# Side-chain edits in a minibinder against paratose synthase

The target is bacterial paratose synthase.

Target sequence: MSTALVTGASGFIGGHLVRRLLADGWQVHVVLRPDSVPPADDAGALHVHRHDGSTEDLIRILRAVAPDTVFHLASLFLAQHTPADVEPLVRANVLFSTQLAEAMAQAGVRHLVNTGTSWQHYEDQPYSPVCLYAALKQAFDAVLRFYAEALDMRVITLKLFDTYGPGDRRPKLLHLFKRIGASGEALAMSPGQQRIDLVHIDDVIDAFVLAAGRLASGAVAGIEEYAVSSGAPLPLQELARVYEQASGQALNIDWGGRPYRPREVMEPWHSYRLLPGWQPRVGLADGIRATLAAEAAP

Starting binder: MTEKEIDELAEQISRLYRAYGMDLKDPGDEIEILARLVQEKVSKMSKEDKEKLKKRSREVVANSNYDNKSPSILDILLEYLGVI

Folding the sequences together gives this model.
């Protein structure tokens, strides 16, 4: 039996990962803020640890759990920031992440599945951040290099694109499409020529599980980095048409009613490696249909 | 509620707007926690205070250096939060 410790379990991806690990027979521990709601756990199998924000408390938790693998998904994402966001962004993305790495080292826990972002690779560069969030993900990559080289931590970083699937109740792009398809209301959007690499949640979770297996096999000598890509990015205009076909609803979109954002990703990162043994299995049209069908079910 | 409390809540809504907007990425646990806290506060607000919050949120988002000026996207977020 494998033991997992998961950060970010209250988020969309984290919740799906926890459910998959439980279904696969893992003992699952989650690290939550005091005010966070844990993911659904019908069987009462989840071990919940609330931490006080100190490094010492996280060391105590890591020593008590002694997980085989840590899955680090906790983050604060903002596509654009204001001056007031700087401290929360650094605290969530660098401070907590560094405390976690230190707690792993102090507890002798050596296997980490880390979460990065394709937005570290603006214009397909080895490093060019789209936004401050992406820069802070890169800062933690630099921190991890120390732990891997000096303290023998073994790391797989999964760099994510855009994720969709059942159970995402957030008011994001597909939710907006659902709303305007039902109402007929016009939605102003960019010209829509930016390409989107959209990955079904099941394919993302498969990557996390396979990454843990690769760490457990002893194949990782230091740090490995992989994209979790659909391999089939498409223009936003075409995504809207795929949604229209899947839903049967027309979308009243005013293309070009808004400008592109600064540093809009027109072409997603493509000079990446994929995790050995992993491939995306859910096609976009089928994935959207399945998501809509699941949300319509009683 | 005081005007200061409404101003702070409108700033929190602006942060949610910048996390949820046109991006499909997982905003992570911090944004989910903030959304729930905002929804809880809004559920206890009077209709009059909700109108003040709606107006202030539109002002804050309109003045943002990092945002577009599409009121329908913000209104969808406000509905999700229970403001409208």
């Amino acid at each position: 039996m494998s033991t997992a410790l998961v950060t970010g379990a209250s988020g969309f991806i984290g919740g799906h990962l926890v459910r998959r690990l439980l279904a696969d027979g893992w003992q699952v521990h989650v690290v939550l803020r005091p005010d966070s709601v844990p993911p659904a756990d019908d069987a009462g199998a989840l071990h919940v640890h609330r931490h006080d924000g100190s490094t010492e408390d996280l060391i105590r938790i890591l020593r008590a759990v002694a997980p085989d693998t840590v899955f680090h998904l906790a983050s604060l994402f903002l596509a654009q920031h204001t001056p007031a966001d700087v401290e929360p962004l650094v605290r969530a993305n660098v401070l907590f992440s560094t405390q976690l790495a230190e707690a792993m080292a102090q507890a002798g826990v050596r296997h980490l599945v880390n979460t990065g972002t394709s937005w570290q690779h603006y214009e397909d560069q080895p490093y060019s951040p789209v936004c401050l969030y992406a820069a802070l993900k890169q800062a933690f990559d630099a921190v991890l290099r120390f732990y891997a080289e000096a303290l023998d931590m073994r790391v797989i970083t999964l760099k994510l694109f855009d994720t969709y699937g059942p159970g995402d109740r957030r008011p994001k792009l597909l939710h907006l499409f659902k709303r305007i398809g039902a109402s007929g209301e016009a939605l102003a959007m960019s010209p829509g020529q930016q390409r989107i690499d959209l990955v079904h949640i099941d394919d993302v979770i498969d990557a996390f599980v396979l990454a843990a297996g690769r760490l457990a096999s002893g194949a990782v000598a230091g740090i490995e980095e992989y994209a979790v890509s659909s391999g089939a990015p498409l223009p936003l205009q075409e995504l809207a048409r795929v949604y229209e076909q899947a839903s049967g609803q027309a979308l009243n979109i005013d293309w070009g009613g808004r400008p592109y954002r600064p540093r809009e990703v027109m072409e997603p990162w493509h000079s990446y490696r994929l995790l050995p043994g992993w491939q995306p299995r859910v096609g976009l049209a089928d994935g959207i249909r399945a998501t809509l069908a699941a949300e319509a079910a009683p | 509620m005081t005007e200061k409390e409404i101003d702070e809540l409108a700033e929190q809504i602006s942060r949610l707007y910048r996390a949820y907007g046109m991006d499909l990425k997982d905003p992570g646990d911090e944004i989910e926690i903030l959304a729930r806290l905002v929804q809880e506060k809004v559920s206890k607000m009077s209709k009059e205070d909700k109108e003040k919050l709606k107006k202030r949120s539109r002002e804050v988002v309109a003045n943002s250096n990092y945002d577009n000026k599409s009121p329908s996207i913000l209104d969808i977020l406000l509905e999700y939060l229970g403001v409208i």

All structures and binding outcomes here are computer predictions, not measurements.

## Trial 1: R18E/L24Y

Binder R18, in helix 1, forms a salt bridge with target D85 and hydrogen bonds to the backbone of A79 and Q80. Binder loop residue L24 nestles against target D162, K172, L173 and L198.

Predicted affinity decreases sharply, so the start remains the working design. The variant cannot be placed reliably. Glutamate may repel target D85, and tyrosine may crowd the leucine's site, but their effects are not separated.

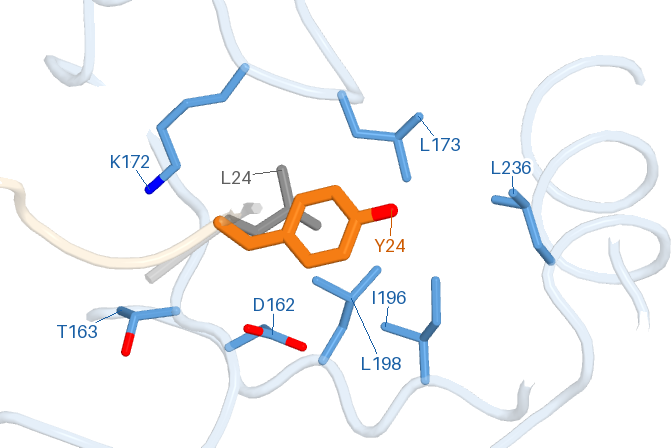
L24Y, with the old side chain gray, the new one orange, and target residues including D162, K172, L173 and L198 blue. The close-ups each come from a single predicted structure, whose polar contacts are dashed; the text goes by what most predictions agree on, which may be fewer bonds.

## Trial 2: P27Y/D67W

Both binder positions lie in loops. P27 rests against target F77 and R170, while D67 has no consistent partner.

The modelled interface improves, and both edits enter the working design. Y27 reaches target T117, Y133 and L160, hydrogen bonding to T117. W67 lies against target Q80, R261 and P262, with a backbone hydrogen bond to Q80. Either ring could help by burying more surface.

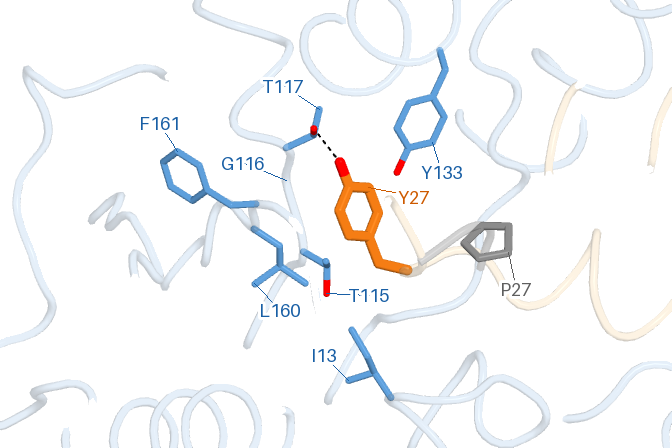
P27Y near target T117, Y133 and L160, with the old binder superimposed on the new pose.

## Trial 3: D26F/I33S

The binder's loop residue D26 pairs with target R170 and touches F12 and I13, close to the like-charged D168. Binder I33, in helix 2, only grazes target S10, R33, D35 and S36.

The modelled interface deteriorates badly, and neither edit is kept. No dependable pose emerges. Replacing a salt bridge with a bulky ring seems the likelier cause, although the serine could contribute.

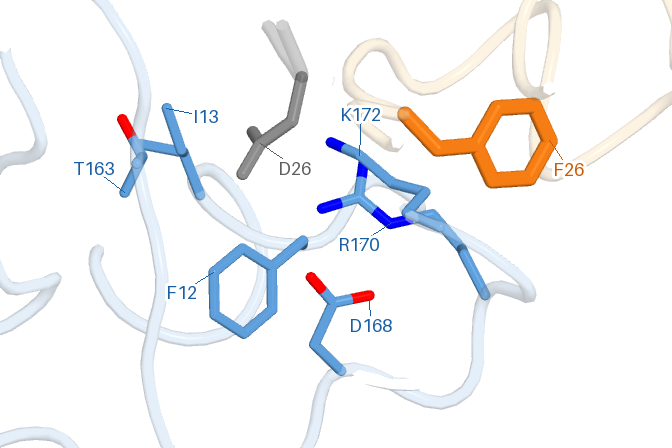
D26F overlaid on the earlier pose, beside target F12, I13, D168 and R170.

## Trial 4: E30T/N65H

In binder helix 2, E30 makes a salt bridge with target R33 and contacts S75 and L76. The backbone of binder loop residue N65 hydrogen bonds to target Q80.

Predicted affinity decreases steeply, and the pair is dropped. T30 still holds target S75 and L76 but loses R33, while H65 merely brushes target Q80. Threonine is short and neutral, so the missing charge pair is a plausible cost, alongside the lost hydrogen bond.

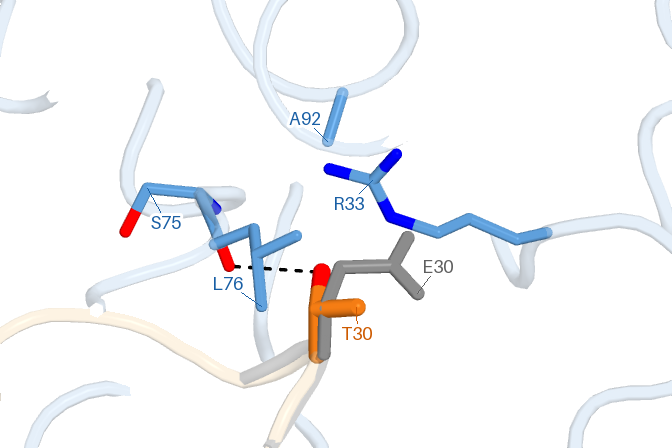
E30T with target R33, S75, L76 and A92.

## Trial 5: R18A

This single edit shortens the helix 1 arginine that links the binder to target D85 and the backbone of Q80.

The result is a large decrease in predicted affinity, so R18 stays. Alanine still touches target Q80 but makes neither polar interaction. With no second edit involved, this suggests that arginine's reach and charge matter, which also fits trial 1.

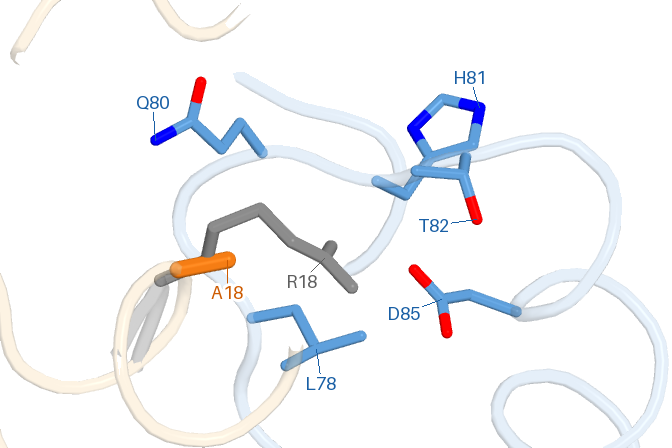
R18A beside target Q80, T82 and D85.

## Trial 6: Y27P/I76L

Binder Y27, which contacts target T117, Y133 and L160, reverts to proline. Binder I76, in helix 4, leans on target L176 and R179.

Predicted affinity increases, and both edits carry forward. P27 regains target F77 and R170, including a backbone hydrogen bond with F77. L76 meets target P171, H175 and L176, where its different branching may fit better. Tyrosine is evidently dispensable, hinting that W67 supplies the benefit in trial 2, though neither trial isolates an edit.

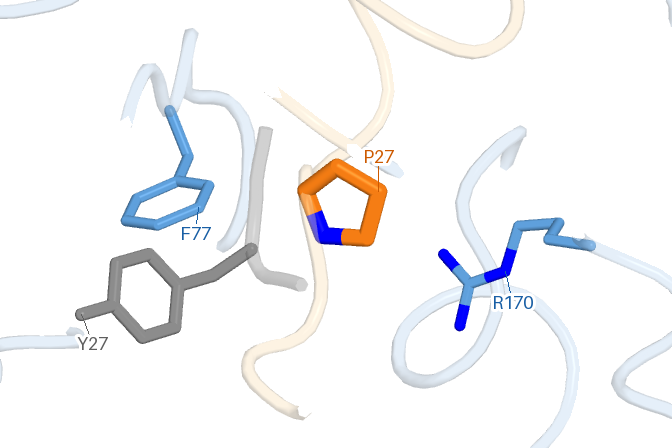
Y27P near target F77 and R170, with the old binder superimposed on the new pose.

## Trial 7: K25M

Binder loop residue K25 lies along target F77 and W119 and forms a salt bridge with D162.

Predicted affinity is essentially unchanged, and the working design keeps lysine. Methionine preserves both aromatic contacts, and its backbone hydrogen bonds to target D162 and K172. A long side chain against the rings may therefore matter more than the charge.

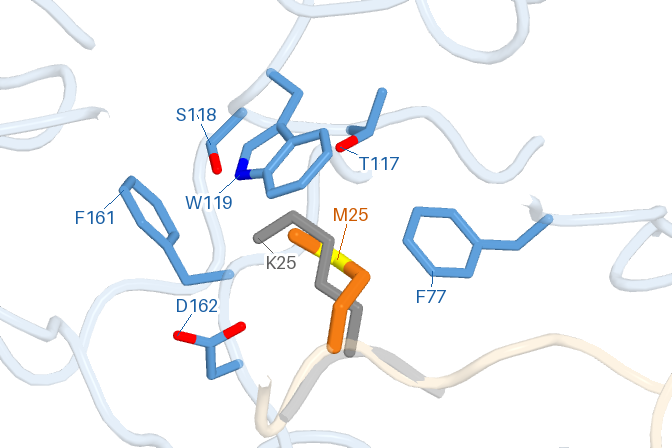
K25M with target F77, W119 and D162.

## Trial 8: R36K/W67S

Binder R36, in helix 2, makes only glancing contact with target V37. Binder W67 covers target Q80, R261 and P262.

The modelled interface deteriorates, so both edits are discarded. Neither new residue has a lasting partner, and binder N65 loses its hydrogen bond to target Q80. Since R36 contributes little contact, removing the broad tryptophan ring is the more probable explanation.

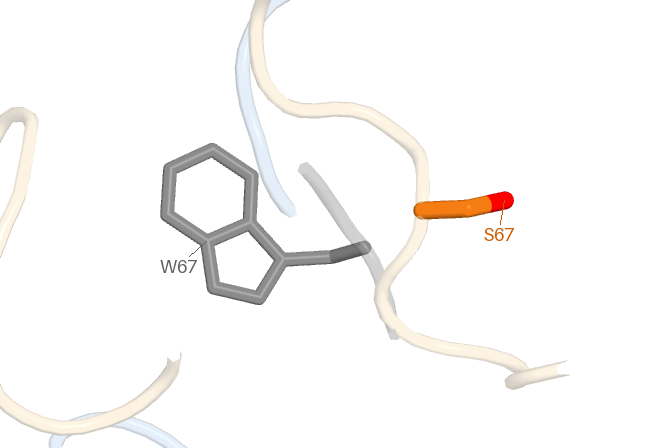
W67S, with the old binder superimposed on the new pose and no target residue near enough to draw.

## Trial 9: L77F

In binder helix 4, L77 sits against target P171.

With phenylalanine, predicted affinity decreases, and leucine is retained. F77 of the binder still touches target P171, but its neighbor L76 no longer does, and binder R18 loses its backbone bond to target A79. The larger ring may shift the binder enough to outweigh new contacts with target L187 and R258.

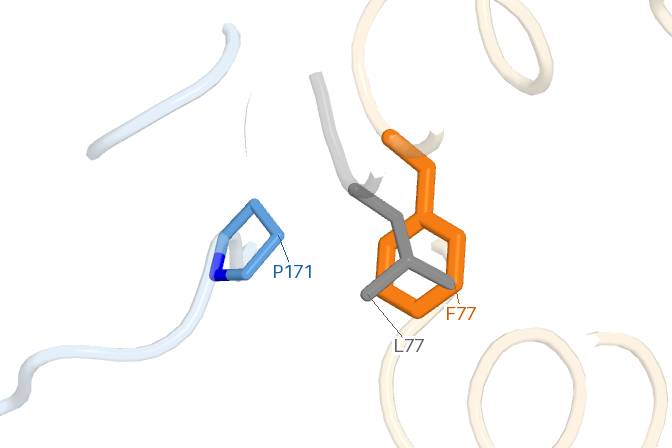
L77F next to target P171.

## Trial 10: R15F

Binder R15, in helix 1, lies against target L78, hydrogen bonds to the backbone of A84 and pairs with D85.

The modelled interface deteriorates severely, and the edit is not kept. Phenylalanine touches target L76, L78 and D85 but supplies neither polar bond. Extra hydrophobic contact apparently cannot replace arginine beside this acidic residue.

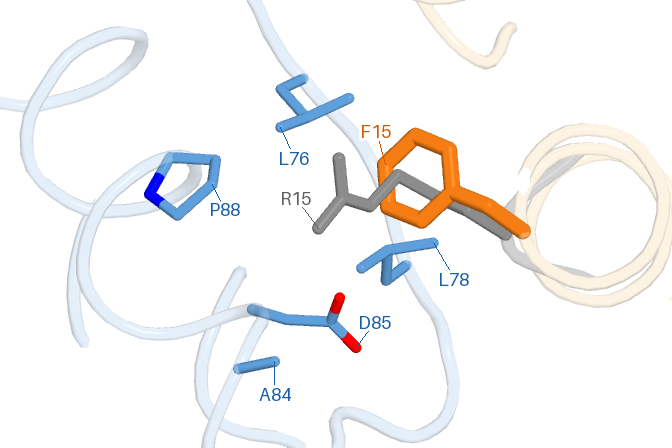
R15F among target L76, L78, A84 and D85.

## Trial 11: R15P/D23N

Binder R15, a partner of target D85, changes together with loop residue D23, which touches target F77 and forms a salt bridge with R261.

Predicted affinity decreases greatly, leaving the working design as it is. There is no trustworthy pose to inspect. Proline removes the charge, as phenylalanine does in trial 10, and may also distort helix 1. That could suffice, so the effect of D23N remains unknown.

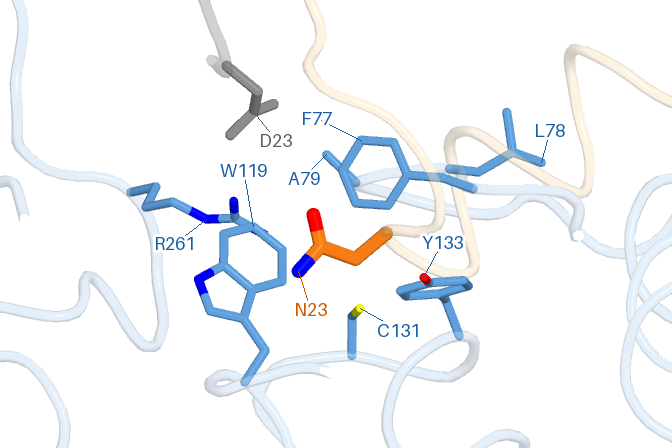
D23N overlaid on the earlier pose, near target F77, W119 and R261.

## Trial 12: Y80I

On helix 4 of the binder, Y80 spans target R169 and P171.

Here the modelled interface deteriorates, so tyrosine stays. Isoleucine keeps only target P171, and binder R18 loses its backbone bond to target A79. The shorter, branched side chain probably cannot cover as much of this target loop.

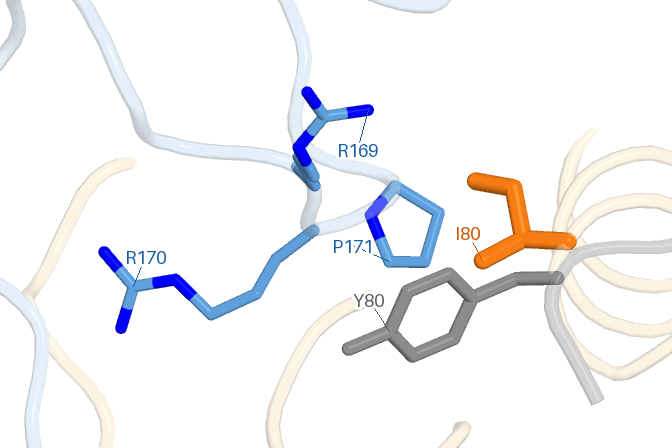
Y80I with target R169, R170 and P171.

## Trial 13: Y20I/E32N

Binder Y20, in helix 1, rests on target R170 and P171. Binder E32, in helix 2, forms a salt bridge with that same arginine.

Predicted affinity decreases, and neither edit carries forward. I20 retains both partners, whereas N32 only skims target S10, G11 and R170. Losing the negative charge is a reasonable explanation, though the smaller side chain at position 20 may also cost something.

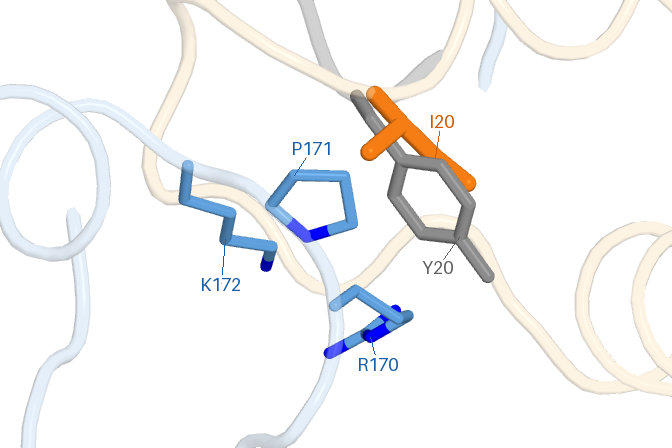
Y20I beside target R170, P171 and K172.

## Trial 14: D23T/E32D

Both edits alter binder acids in salt bridges: loop residue D23 with target R261, and helix 2 residue E32 with target R170.

The modelled interface improves, and the pair joins the working design. T23 gives up its salt bridge and lightly touches target F77 and W119. D32 keeps target R170 while adding contact with G11 and a hydrogen bond to the backbone of F12. The shorter acid may suit this spot better, but the credit cannot be divided.

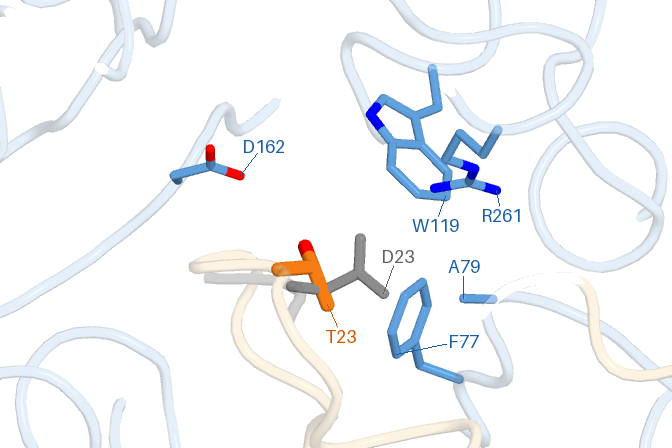
D23T near target F77, W119 and R261.

## Trial 15: I73A

Binder I73, in helix 4, presses against target L176.

Predicted affinity increases, and alanine is adopted. A73 scarcely reaches L176, but contacts appear elsewhere: binder R18 with target T82, binder Y20 with target K172, and binder M22 with target L187. The local contact does not explain the gain; perhaps less bulk lets the binder settle differently.

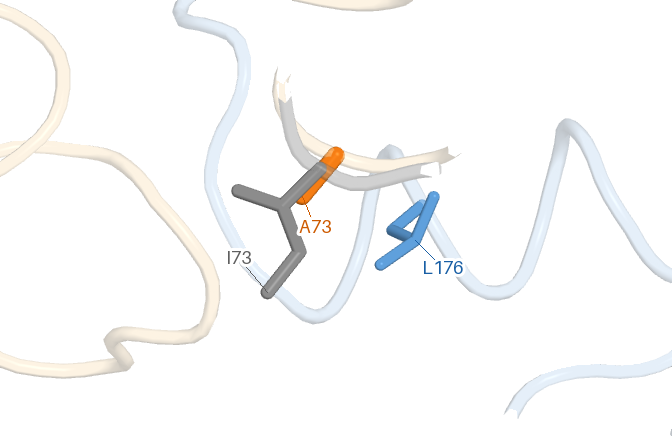
I73A next to target L176.

## Trial 16: W67Y

The binder's loop tryptophan lies over target Q80, R261 and P262.

The modelled interface holds about steady, and W67 is retained. Tyrosine covers the same residues and adds hydrogen bonds to target R258 and R261 without a clear benefit. Either aromatic ring seems adequate, consistent with the decline in the serine-containing variant.

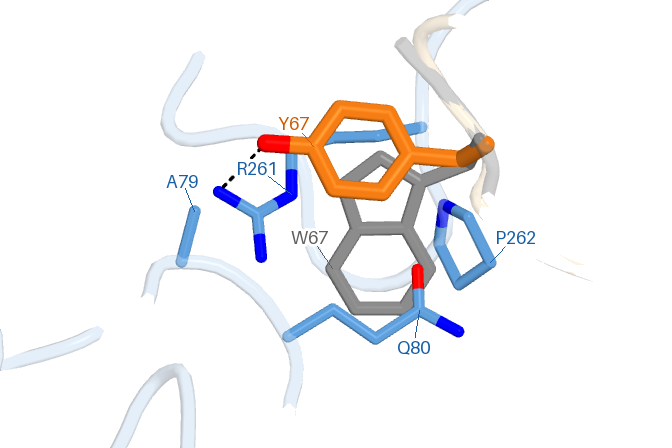
W67Y with target A79, Q80, R261 and P262.

## The final design and what the predictions favor

The best design overall comes from trial 15. It carries D23T/E32D/D67W/I73A/I76L, with a confidently modelled interface and predicted binding far better than the start's.

Final binder: MTEKEIDELAEQISRLYRAYGMTLKDPGDEIDILARLVQEKVSKMSKEDKEKLKKRSREVVANSNYWNKSPSALDLLLEYLGVI

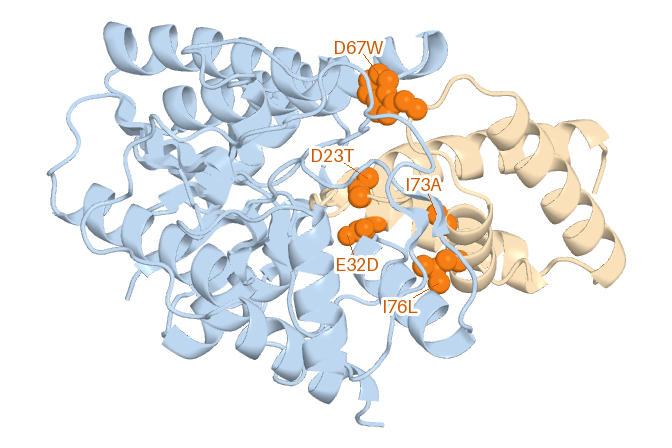
The final complex, with the target pale blue, the binder pale orange and side chains that differ from the start as orange spheres.

The predictions most clearly favor arginines at binder positions 15 and 18, both facing target D85. Single edits also support leucine at 77 and tyrosine at 80 against target P171, and a small residue at 73. Position 25 accepts lysine or methionine along target F77 and W119.

Paired edits give less certain support for acids at binder positions 26 and 32 facing target R170, glutamate at 30 facing target R33, and leucines at 24 and 76. They also point to an aromatic residue at 67, where tryptophan and tyrosine perform alike.

The predictions disfavor removing the charged partners of target D85, and probably those of R33 and R170. They also argue against a bulkier ring at binder position 77 and, more tentatively, rings at 24 or 26, proline at 15, or a small residue at 67. Not every salt bridge needs protecting: those at binder positions 23 and 25 appear expendable.